Biochemist: An arginine juts from a loop at this site on a disease resistance protein from Morus notabilis. Our binder is an antibody Fv, numbered sequentially along each chain.

Target: MMECVKAGGFQNLKRLAFICLSGLRKVTVEQGAMPQLQELLLEDCKLLEEVPSGVEFLACLNELHIINMGDQLMSKLDPRSQDSDLSRVKHVPKVYIGPRRG

Starting Fv: VH: EVQLQQSGAELVKPGSSVKISCKTSGDTSTYYEMNWVKQSHGKSLEWIGNILSSNGKTRYNQKFKGKATLTVDKSSSTAYIQLNSLTSEDSAVYYCARYYFYLDYGRGGAMDYWGQGTTLTVSS VL: DIVMTQSPASLSASVGDTVTITCRASEFIDDFLTWYQQKQGGSPQLLVYAASNLADAVPSRFSGSGSGTQFSLKINRLQPEDFGTYYCQHSGTESFAFGGGTKLEIK

The predicted pose of the binder on its target:
Amino acid sequence: MMECVKAGGFQNLKRLAFICLSGLRKVTVEQGAMPQLQELLLEDCKLLEEVPSGVEFLACLNELHIINMGDQLMSKLDPRSQDSDLSRVKHVPKVYIGPRRG
Amino acid sequence: EVQLQQSGAELVKPGSSVKISCKTSGDTSTYYEMNWVKQSHGKSLEWIGNILSSNGKTRYNQKFKGKATLTVDKSSSTAYIQLNSLTSEDSAVYYCARYYFYLDYGRGGAMDYWGQGTTLTVSS
Amino acid sequence: DIVMTQSPASLSASVGDTVTITCRASEFIDDFLTWYQQKQGGSPQLLVYAASNLADAVPSRFSGSGSGTQFSLKINRLQPEDFGTYYCQHSGTESFAFGGGTKLEIK
């Protein structure tokens, strides 16, 4: 399953969550979509292959949680690597990536 | 709650080999590095190496190449360390410790869960 | 290989004291520095990650600070349960390195 948020979509949305979507493989955010989004949660989407394409366009994003995700996504998110995909979320002040906290 | 349960203490003779297990329970996460750490009596912690749980890729401290071999059995959530050609200098407590890349807001990861330790005694 | 130099190697203190333990990296490690506590007879336990973040359930009397090559762990108002050995650790992409440890003993 692939999700795409088109330019002009969800102009007033501030919070978005993808939880337990077992078939979700890709999320794409076009430039100009969700311009007011402040919080994004990705949880238990074990087949998601990468951070959402276009996440770098979400200029108001203040908080990003990536919780209990699958191997493919996690292999791209090693913070110790200079070339990790974490560069695409450098604009986000509060980032959590890891296991579900008890 | 995540728990790492190690196999029991070992008393062995010089020149032999031993295999220590570390079973993970209480967690559905499949992406972490399982680390092995040696602590000789009265001494500091030494990192031996790690193995990525998802694909079995290993990294070793150069000091332990040839001494230690790390493997993982994904189906049983069990990691192993095999120590070869044992001498009295290999007598120590051996820990498994799970490394997860992120724990909270900001950079970094840590060894967030540790096994209880396995005491290895190599004695003639 | 990165060498972590911890000082002091041992420290005697009384309940209620404030103590500071230091850790120095042989090269720049940004904030990839972790502190562990090992009580006698137990396994190491995570205390501080990313130089300054307290792990879950760690009392606020603990604080970590530093970046680059110089790091400190401060313990305010020592409690009986705080005595044990403290280790700093660097986490790299190729290897991990532990400090030599600081044994904190009751005076």
């Amino acid at each position: 399953m692939m999700e795409c948020v088109k330019a002009g979509g969800f102009q007033n949305l501030k919070r978005l969550a993808f939880i337990c979507l077992s078939g979700l493989r890709k999320v794409t955010v076009e430039q100009g979509a969700m311009p007011q989004l402040q919080e994004l949660l990705l949880e238990d989407c074990k087949l998601l292959e990468e951070v959402p394409s276009g996440v770098e366009f979400l200029a108001c994003l203040n908080e990003l949680h990536i919780i209990n995700m699958g191997d493919q996504l996690m292999s791209k998110l090693d913070p110790r690597s200079q070339d990790s995909d974490l560069s695409r979320v450098k604009h986000v002040p509060k980032v959590y990536i890891g296991p579900r906290r008890g | 709650e995540v728990q790492l349960q190690q196999s029991g203490a070992e008393l062995v003779k010089p020149g032999s080999s031993v295999k220590i297990s570390c079973k993970t329970s209480g967690d559905t996460s499949t992406y972490y590095e399982m680390n092995w750490v040696k602590q000789s009596h009265g001494k500091s912690l030494e990192w031996i190496g790690n193995i990525l749980s998802s694909n079995g890729k290993t990294r070793y401290n150069q000091k332990f190449k040839g001494k230690a071999t790390l493997t993982v059995d994904k189906s049983s959530s069990t990691a192993y360390i095999q120590l070869n050609s044992l001498t009295s200098e290999d007598s120590a407590v051996y820990y498994c410790a799970r490394y997860y890349f992120y724990l909270d807001y900001g950079r970094g990861g840590a060894m967030d869960y540790w096994g209880q330790g396995t005491t290895l005694t190599v004695s003639s | 290989d990165i060498v972590m130099t911890q000082s002091p190697a041992s420290l005697s203190a009384s309940v209620g004291d404030t103590v500071t333990i230091t850790c120095r990296a042989s090269e720049f490690i940004d904030d990839f520095l972790t502190w562990y506590q090992q009580k006698q007879g137990g396994s190491p336990q995570l205390l501080v990650y990313a130089a300054s973040n307290l792990a879950d359930a760690v009392p606020s009397r603990f604080s970590g600070s530093g970046s680059g090559t110089q790091f400190s762990l401060k313990i305010n108002r020592l409690q009986p349960e705080d005595f044990g050995t403290y280790y700093c650790q660097h986490s790299g992409t190729e290897s991990f390195a532990f400090g030599g440890g600081t044994k904190l003993e009751i005076k």

Structural biologist: Every structure and outcome here is predicted, not measured. I prefix binder residues with VH or VL; the rest are the target's. Your arginine, R80, forms a salt bridge with VH E33 amid aromatic rings. Each mutant is compared with the reference, our best design so far.

Biochemist: VH F101 rests against D78, P79 and R80. Would VH F101→Y lose grip?

Structural biologist: Yes, its predicted grip loosens sharply, and no reliable pose emerges. Perhaps the added hydroxyl finds no room against that loop.

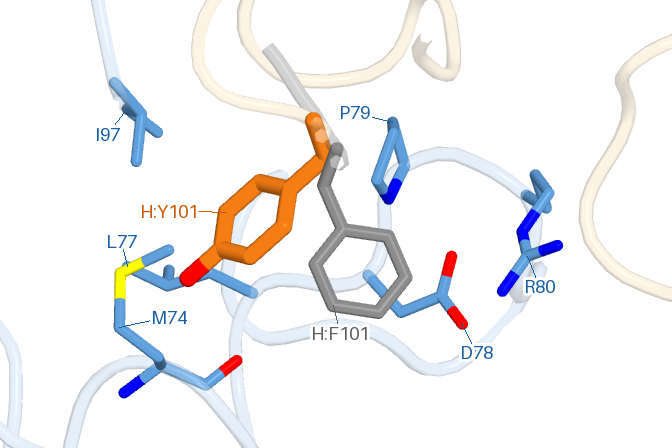
VH F101→Y, old side chain gray and new orange, with target residues including D78, P79 and R80 in blue. Here and below, any dashes link polar atoms that lie close in one sampled model; the text counts only contacts that most of the models share.

Biochemist: VH R59 sits near like-charged R80, and the VL G92 backbone hydrogen-bonds to R80. VH Y105 hydrogen-bonds to E63 and H65 and lies along K94, V95 and Y96. What do you expect from VH R59→S + VH Y105→F + VL G92→R?

Structural biologist: Probably little change in binding, so the reference stays. The pose shifts: VH S59 has no steady partner, VH F105 keeps only V95, and VL R92 bonds to the R80 backbone. Relieved repulsion may offset lost contacts.

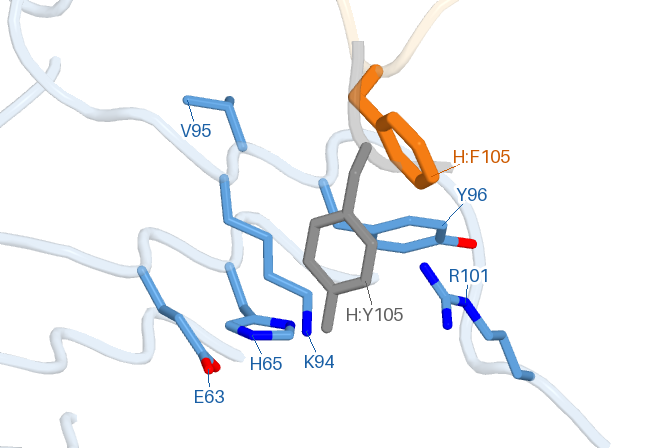
VH Y105→F beside target E63, H65 and V95.

Biochemist: VH S29 hydrogen-bonds to N68, VH Y31 covers D71, M74 and S75, and VH G108 has no steady contact. Summarise the consequence of VH S29→H + VH Y31→R + VH G108→L.

Structural biologist: Greatly reduced predicted binding, without a dependable pose. Losing the ring on that helix could matter, but the mutations cannot be separated.

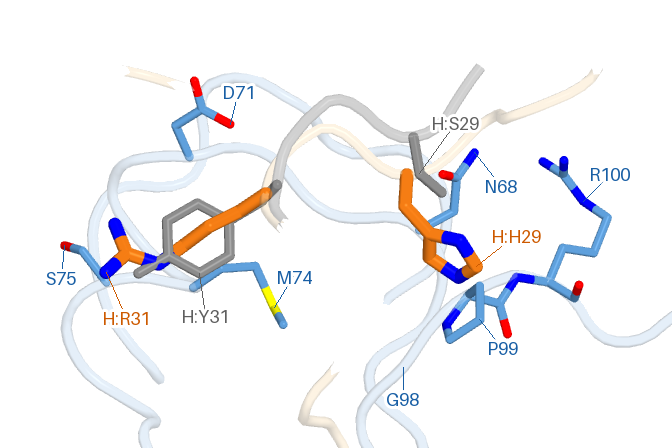
VH Y31→R + VH S29→H near target N68, D71, M74 and S75.

Biochemist: VH Y100 only grazes G98 and P99. Would VH Y100→W loosen the grip?

Structural biologist: No, the modelled grip tightens, and this becomes the reference. The larger ring settles on G98, plausibly because glycine leaves the strand backbone accessible. VH Y102 gains a hydrogen bond to the M74 backbone, while VH S54 stops packing against D71.

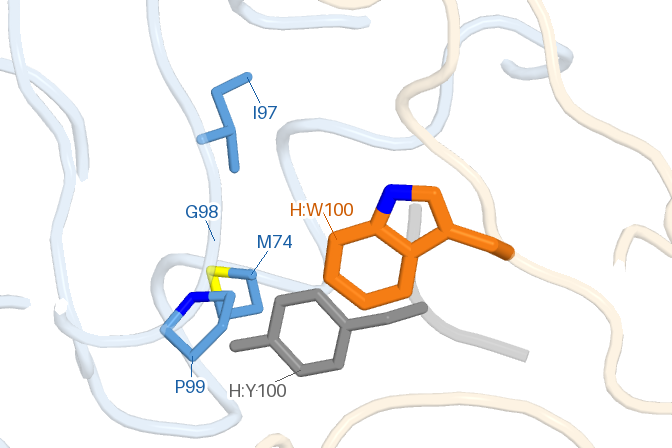
VH Y100→W beside target G98 and P99.

Biochemist: VH D104 has no steady target partner. What should VH D104→E do to binding?

Structural biologist: Probably weaken it severely. The pose becomes uncertain, and the contacts do not explain why.

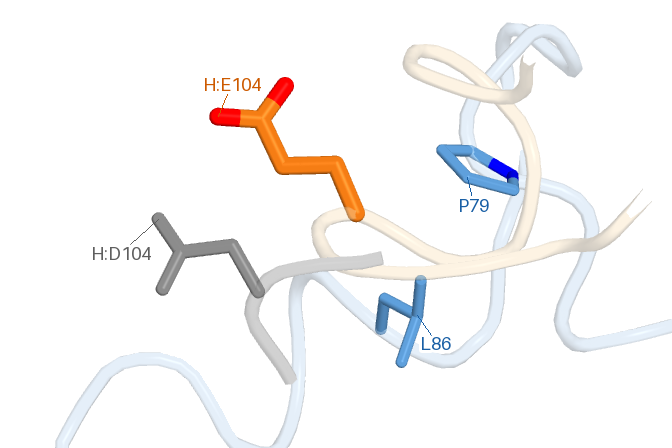
VH D104→E near target P79 and L86.

Biochemist: VL G92 bonds to R80 through its backbone. What follows from VL G92→P?

Structural biologist: Reduced binding, as computed. Proline merely brushes R80, and VL F32 and VL T93 lose their packing on it, despite new VH hydrogen bonds to D71 and D78. Its constrained backbone may distort the arginine's cradle.

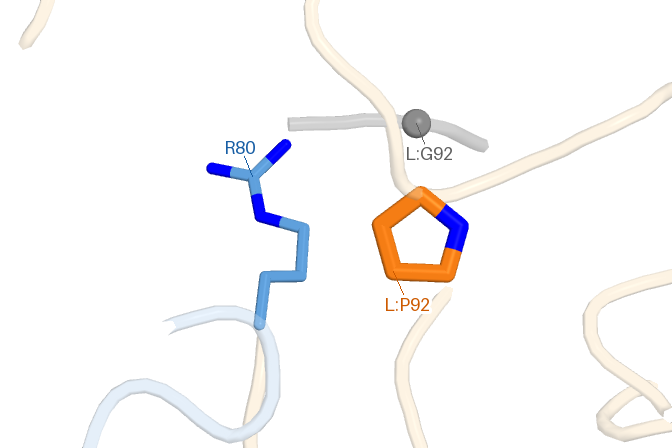
VL G92→P beside target R80.

Biochemist: VH L52 makes no lasting target contact. Would VH L52→I lose grip?

Structural biologist: Yes, by a wide predicted margin. The pose shifts, gaining contacts with N68, P99 and R100 but pulling VH Y99 off R80 and VH W100 off G98. Isoleucine has no steady contact either, suggesting an indirect effect.

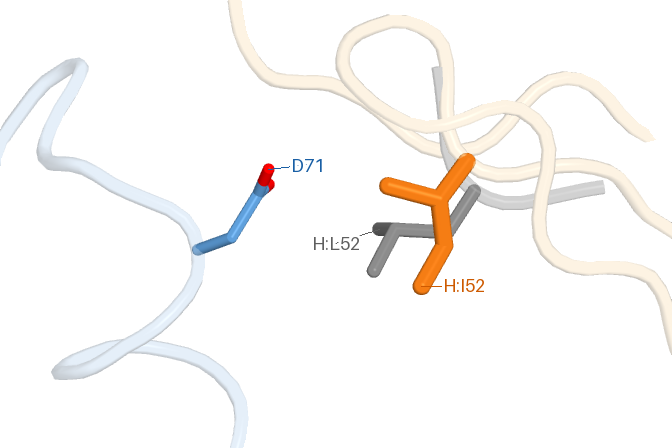
VH L52→I near target D71.

Biochemist: VH G108 skims P79. What do you expect of VH G108→V?

Structural biologist: Probably much weaker binding, with no trustworthy pose. CDR-H3 may need glycine's smallness or flexibility here, which also fits the earlier mutant carrying leucine.

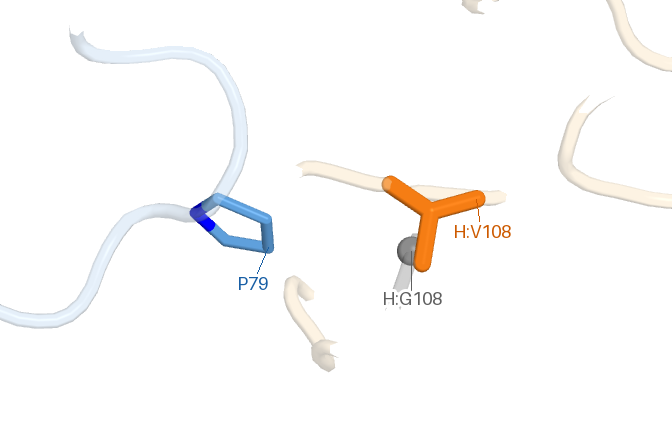
VH G108→V beside target P79.

Biochemist: VH Y31 covers the helix and VH Y99 flanks R80. VH Y102 touches M74, L77 and I97, bonding to the M74 backbone. Summarise VH Y31→W + VH Y99→D + VH Y102→D.

Structural biologist: Sharply reduced computed binding, and no settled pose. Burying aspartate among hydrophobic residues is probably costly, though any of these mutations could contribute.

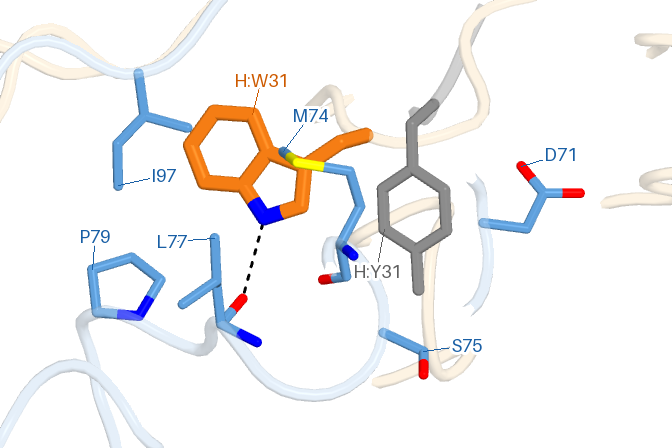
VH Y31→W beside target D71, M74 and S75.

Biochemist: Would VH Y31→F alone, at the contact with D71, M74 and S75, loosen the grip?

Structural biologist: Yes, drastically in the prediction, leaving the pose unresolved. The hydroxyl may suit polar D71 and S75, although the reference shows no steady hydrogen bond from it.

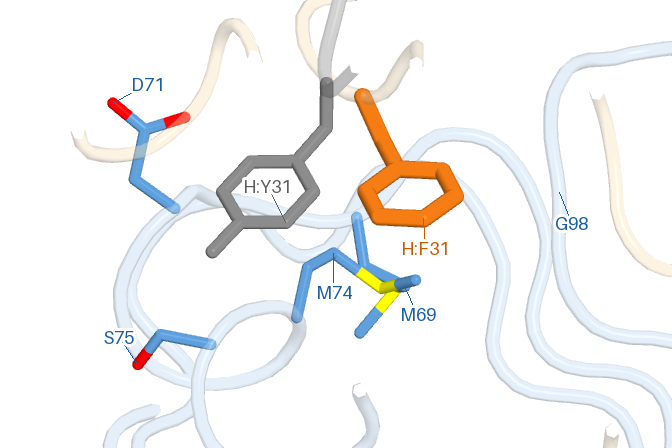
VH Y31→F beside target D71, M74 and S75.

Biochemist: VH S53 and VH D104 lack steady contacts, while VH Y102 bonds to the M74 backbone beside L77 and I97. What should VH S53→P + VH Y102→F + VH D104→E do?

Structural biologist: Probably strengthen binding, so all three enter the reference. VH F102 gives up the hydrogen bond and nestles among M74, L77, P79 and I97; the other two still lack steady contacts. Phenylalanine plausibly suits that greasy patch, but no mutation earns sole credit. Notice that VH D104→E, damaging alone, is tolerated in this company.

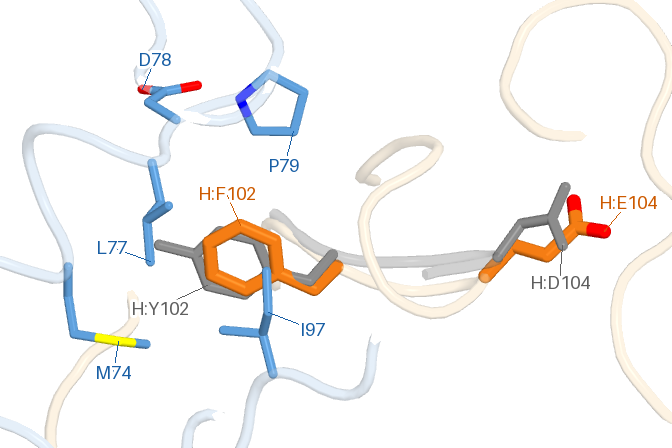
VH Y102→F + VH D104→E near target M74, L77, P79 and I97.

Biochemist: VH Y31 lies on the helix, VH S54 hydrogen-bonds to D71, and VH G106 grazes P79, L86 and I97. What is the consequence of VH Y31→K + VH S54→N + VH G106→S?

Structural biologist: Much reduced predicted binding, with no credible pose. That fits a need for VH Y31 without isolating it.

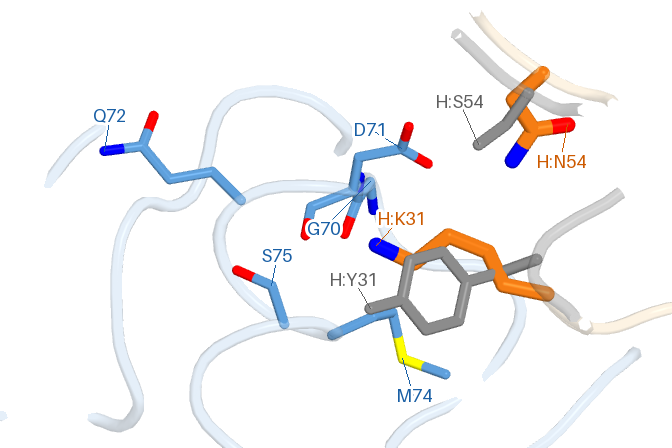
VH Y31→K + VH S54→N near target D71, M74 and S75.

Biochemist: VH W100 lies over G98 and P99. Would VH W100→G lose grip?

Structural biologist: Yes, the modelled grip slackens greatly, and placement becomes unreliable. Glycine removes the broad packing surface and may leave the loop too mobile.

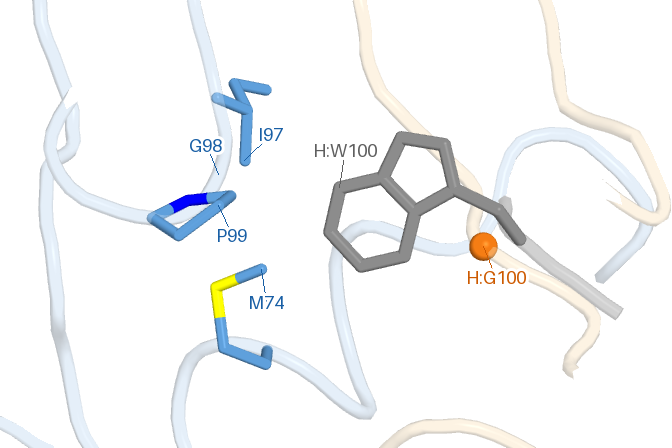
VH W100→G beside target G98 and P99.

Biochemist: VH F102 occupies the hydrophobic patch, VH G106 skirts it, and VL F32 meets P79 and R80. What do you expect from VH F102→L + VH G106→P + VL F32→L?

Structural biologist: Probably far weaker binding, without a convincing pose. Either the lost rings or a stiffened loop could be responsible.

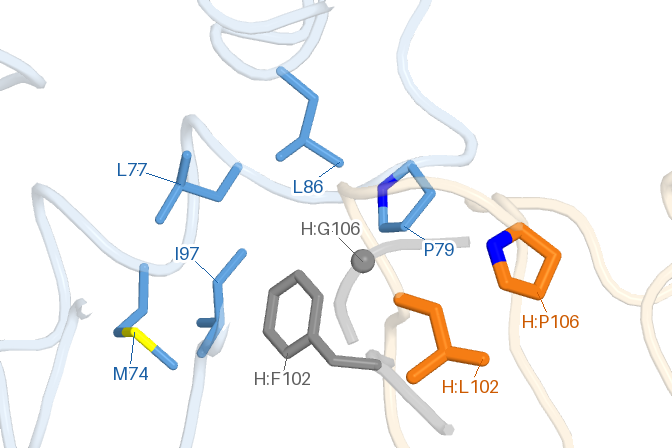
VH F102→L + VH G106→P near target M74, L77, P79, L86 and I97.

Biochemist: VH L52 still has no steady target contact. Summarise VH L52→I on the present reference.

Structural biologist: Enhanced predicted binding, and it is carried forward. Isoleucine makes no steady contact, so contacts do not explain the reversal. Perhaps its branched side chain fits differently now that its neighbour is VH P53.

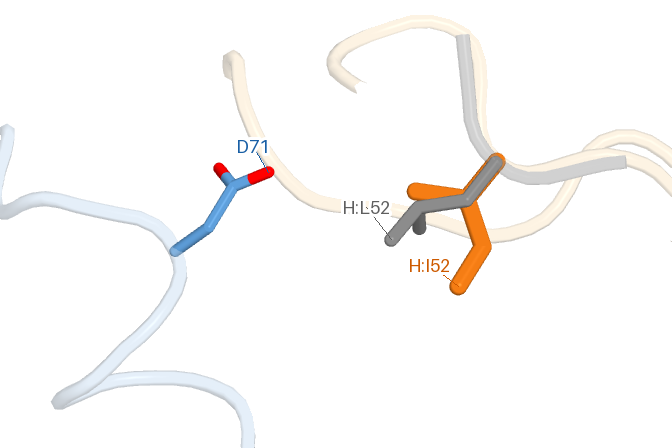
VH L52→I near target D71.

Biochemist: VL F32 leans on P79 and R80. Would VL F32→M loosen the grip?

Structural biologist: Yes, markedly, as modelled. Methionine scarcely reaches R80, although VH F101 picks up P79. A flat ring probably stacks against proline and arginine better than a flexible chain does.

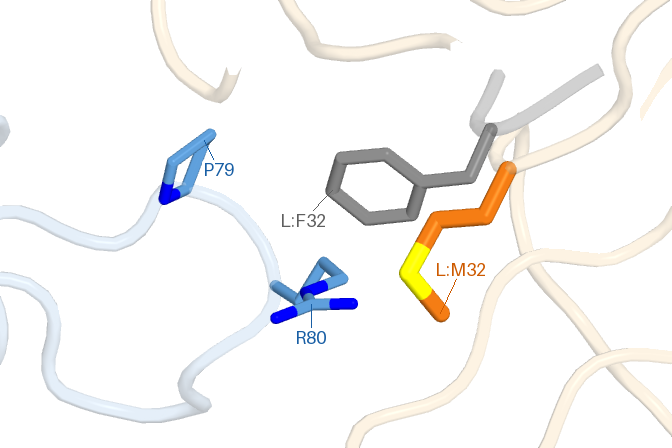
VL F32→M beside target P79 and R80.

Biochemist: VH Y99 touches R80, VH F101 touches D78 and R80, and VL F32 touches P79 and R80. What should VH Y99→R + VH F101→L + VL F32→L do?

Structural biologist: Probably weaken binding greatly, and no pose is reliable. Together they strip away the rings around R80 and introduce a like charge, likely trading cation–π attraction for repulsion.

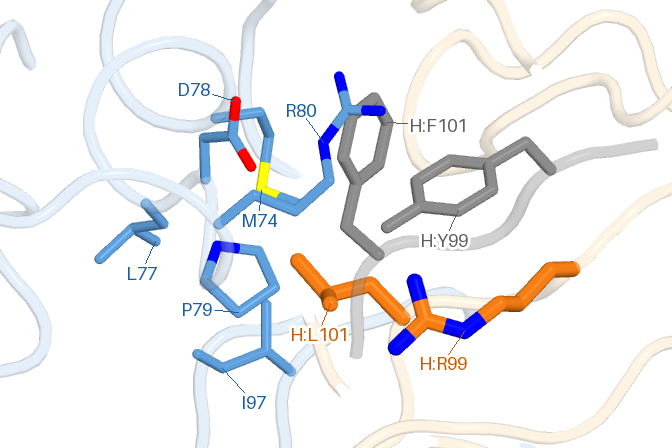
VH F101→L + VH Y99→R near target D78, P79 and R80.

Biochemist: Which design is best overall?

Structural biologist: The one carrying VH L52→I + VH S53→P + VH Y100→W + VH Y102→F + VH D104→E. It is predicted to bind far better than the start, with a confidently modelled interface.

Final Fv: VH: EVQLQQSGAELVKPGSSVKISCKTSGDTSTYYEMNWVKQSHGKSLEWIGNIIPSNGKTRYNQKFKGKATLTVDKSSSTAYIQLNSLTSEDSAVYYCARYWFFLEYGRGGAMDYWGQGTTLTVSS VL: DIVMTQSPASLSASVGDTVTITCRASEFIDDFLTWYQQKQGGSPQLLVYAASNLADAVPSRFSGSGSGTQFSLKINRLQPEDFGTYYCQHSGTESFAFGGGTKLEIK

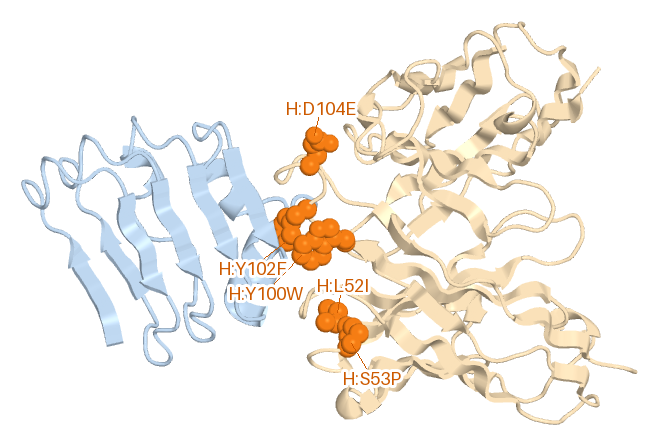
The final complex, target pale blue and binder pale orange, with side chains that differ from the start as orange spheres.

Biochemist: What does this target want from a binder?

Structural biologist: The predictions favor surrounding R80 with the rings of VH Y99, VH F101 and VL F32, the acid of VH E33, the backbone of VL G92 and packing from VL T93. They favor VH F102 on the hydrophobic patch of M74, L77, P79, L86 and I97, the broad VH W100 over M74 and G98, and a ring at VH 105 along V95. On the helix they favor VH Y31, with polar VH S54 and VH N55 bonding to D71.

They disfavor shrinking those rings or swapping them for charges, proline at VL 92, and bulk at VH 108. Even a hydroxyl matters: it is preferred at VH 31 and unwelcome at VH 101. Positions without steady contacts, such as VH 52 and VH 104, are best judged in the sequence that will carry them.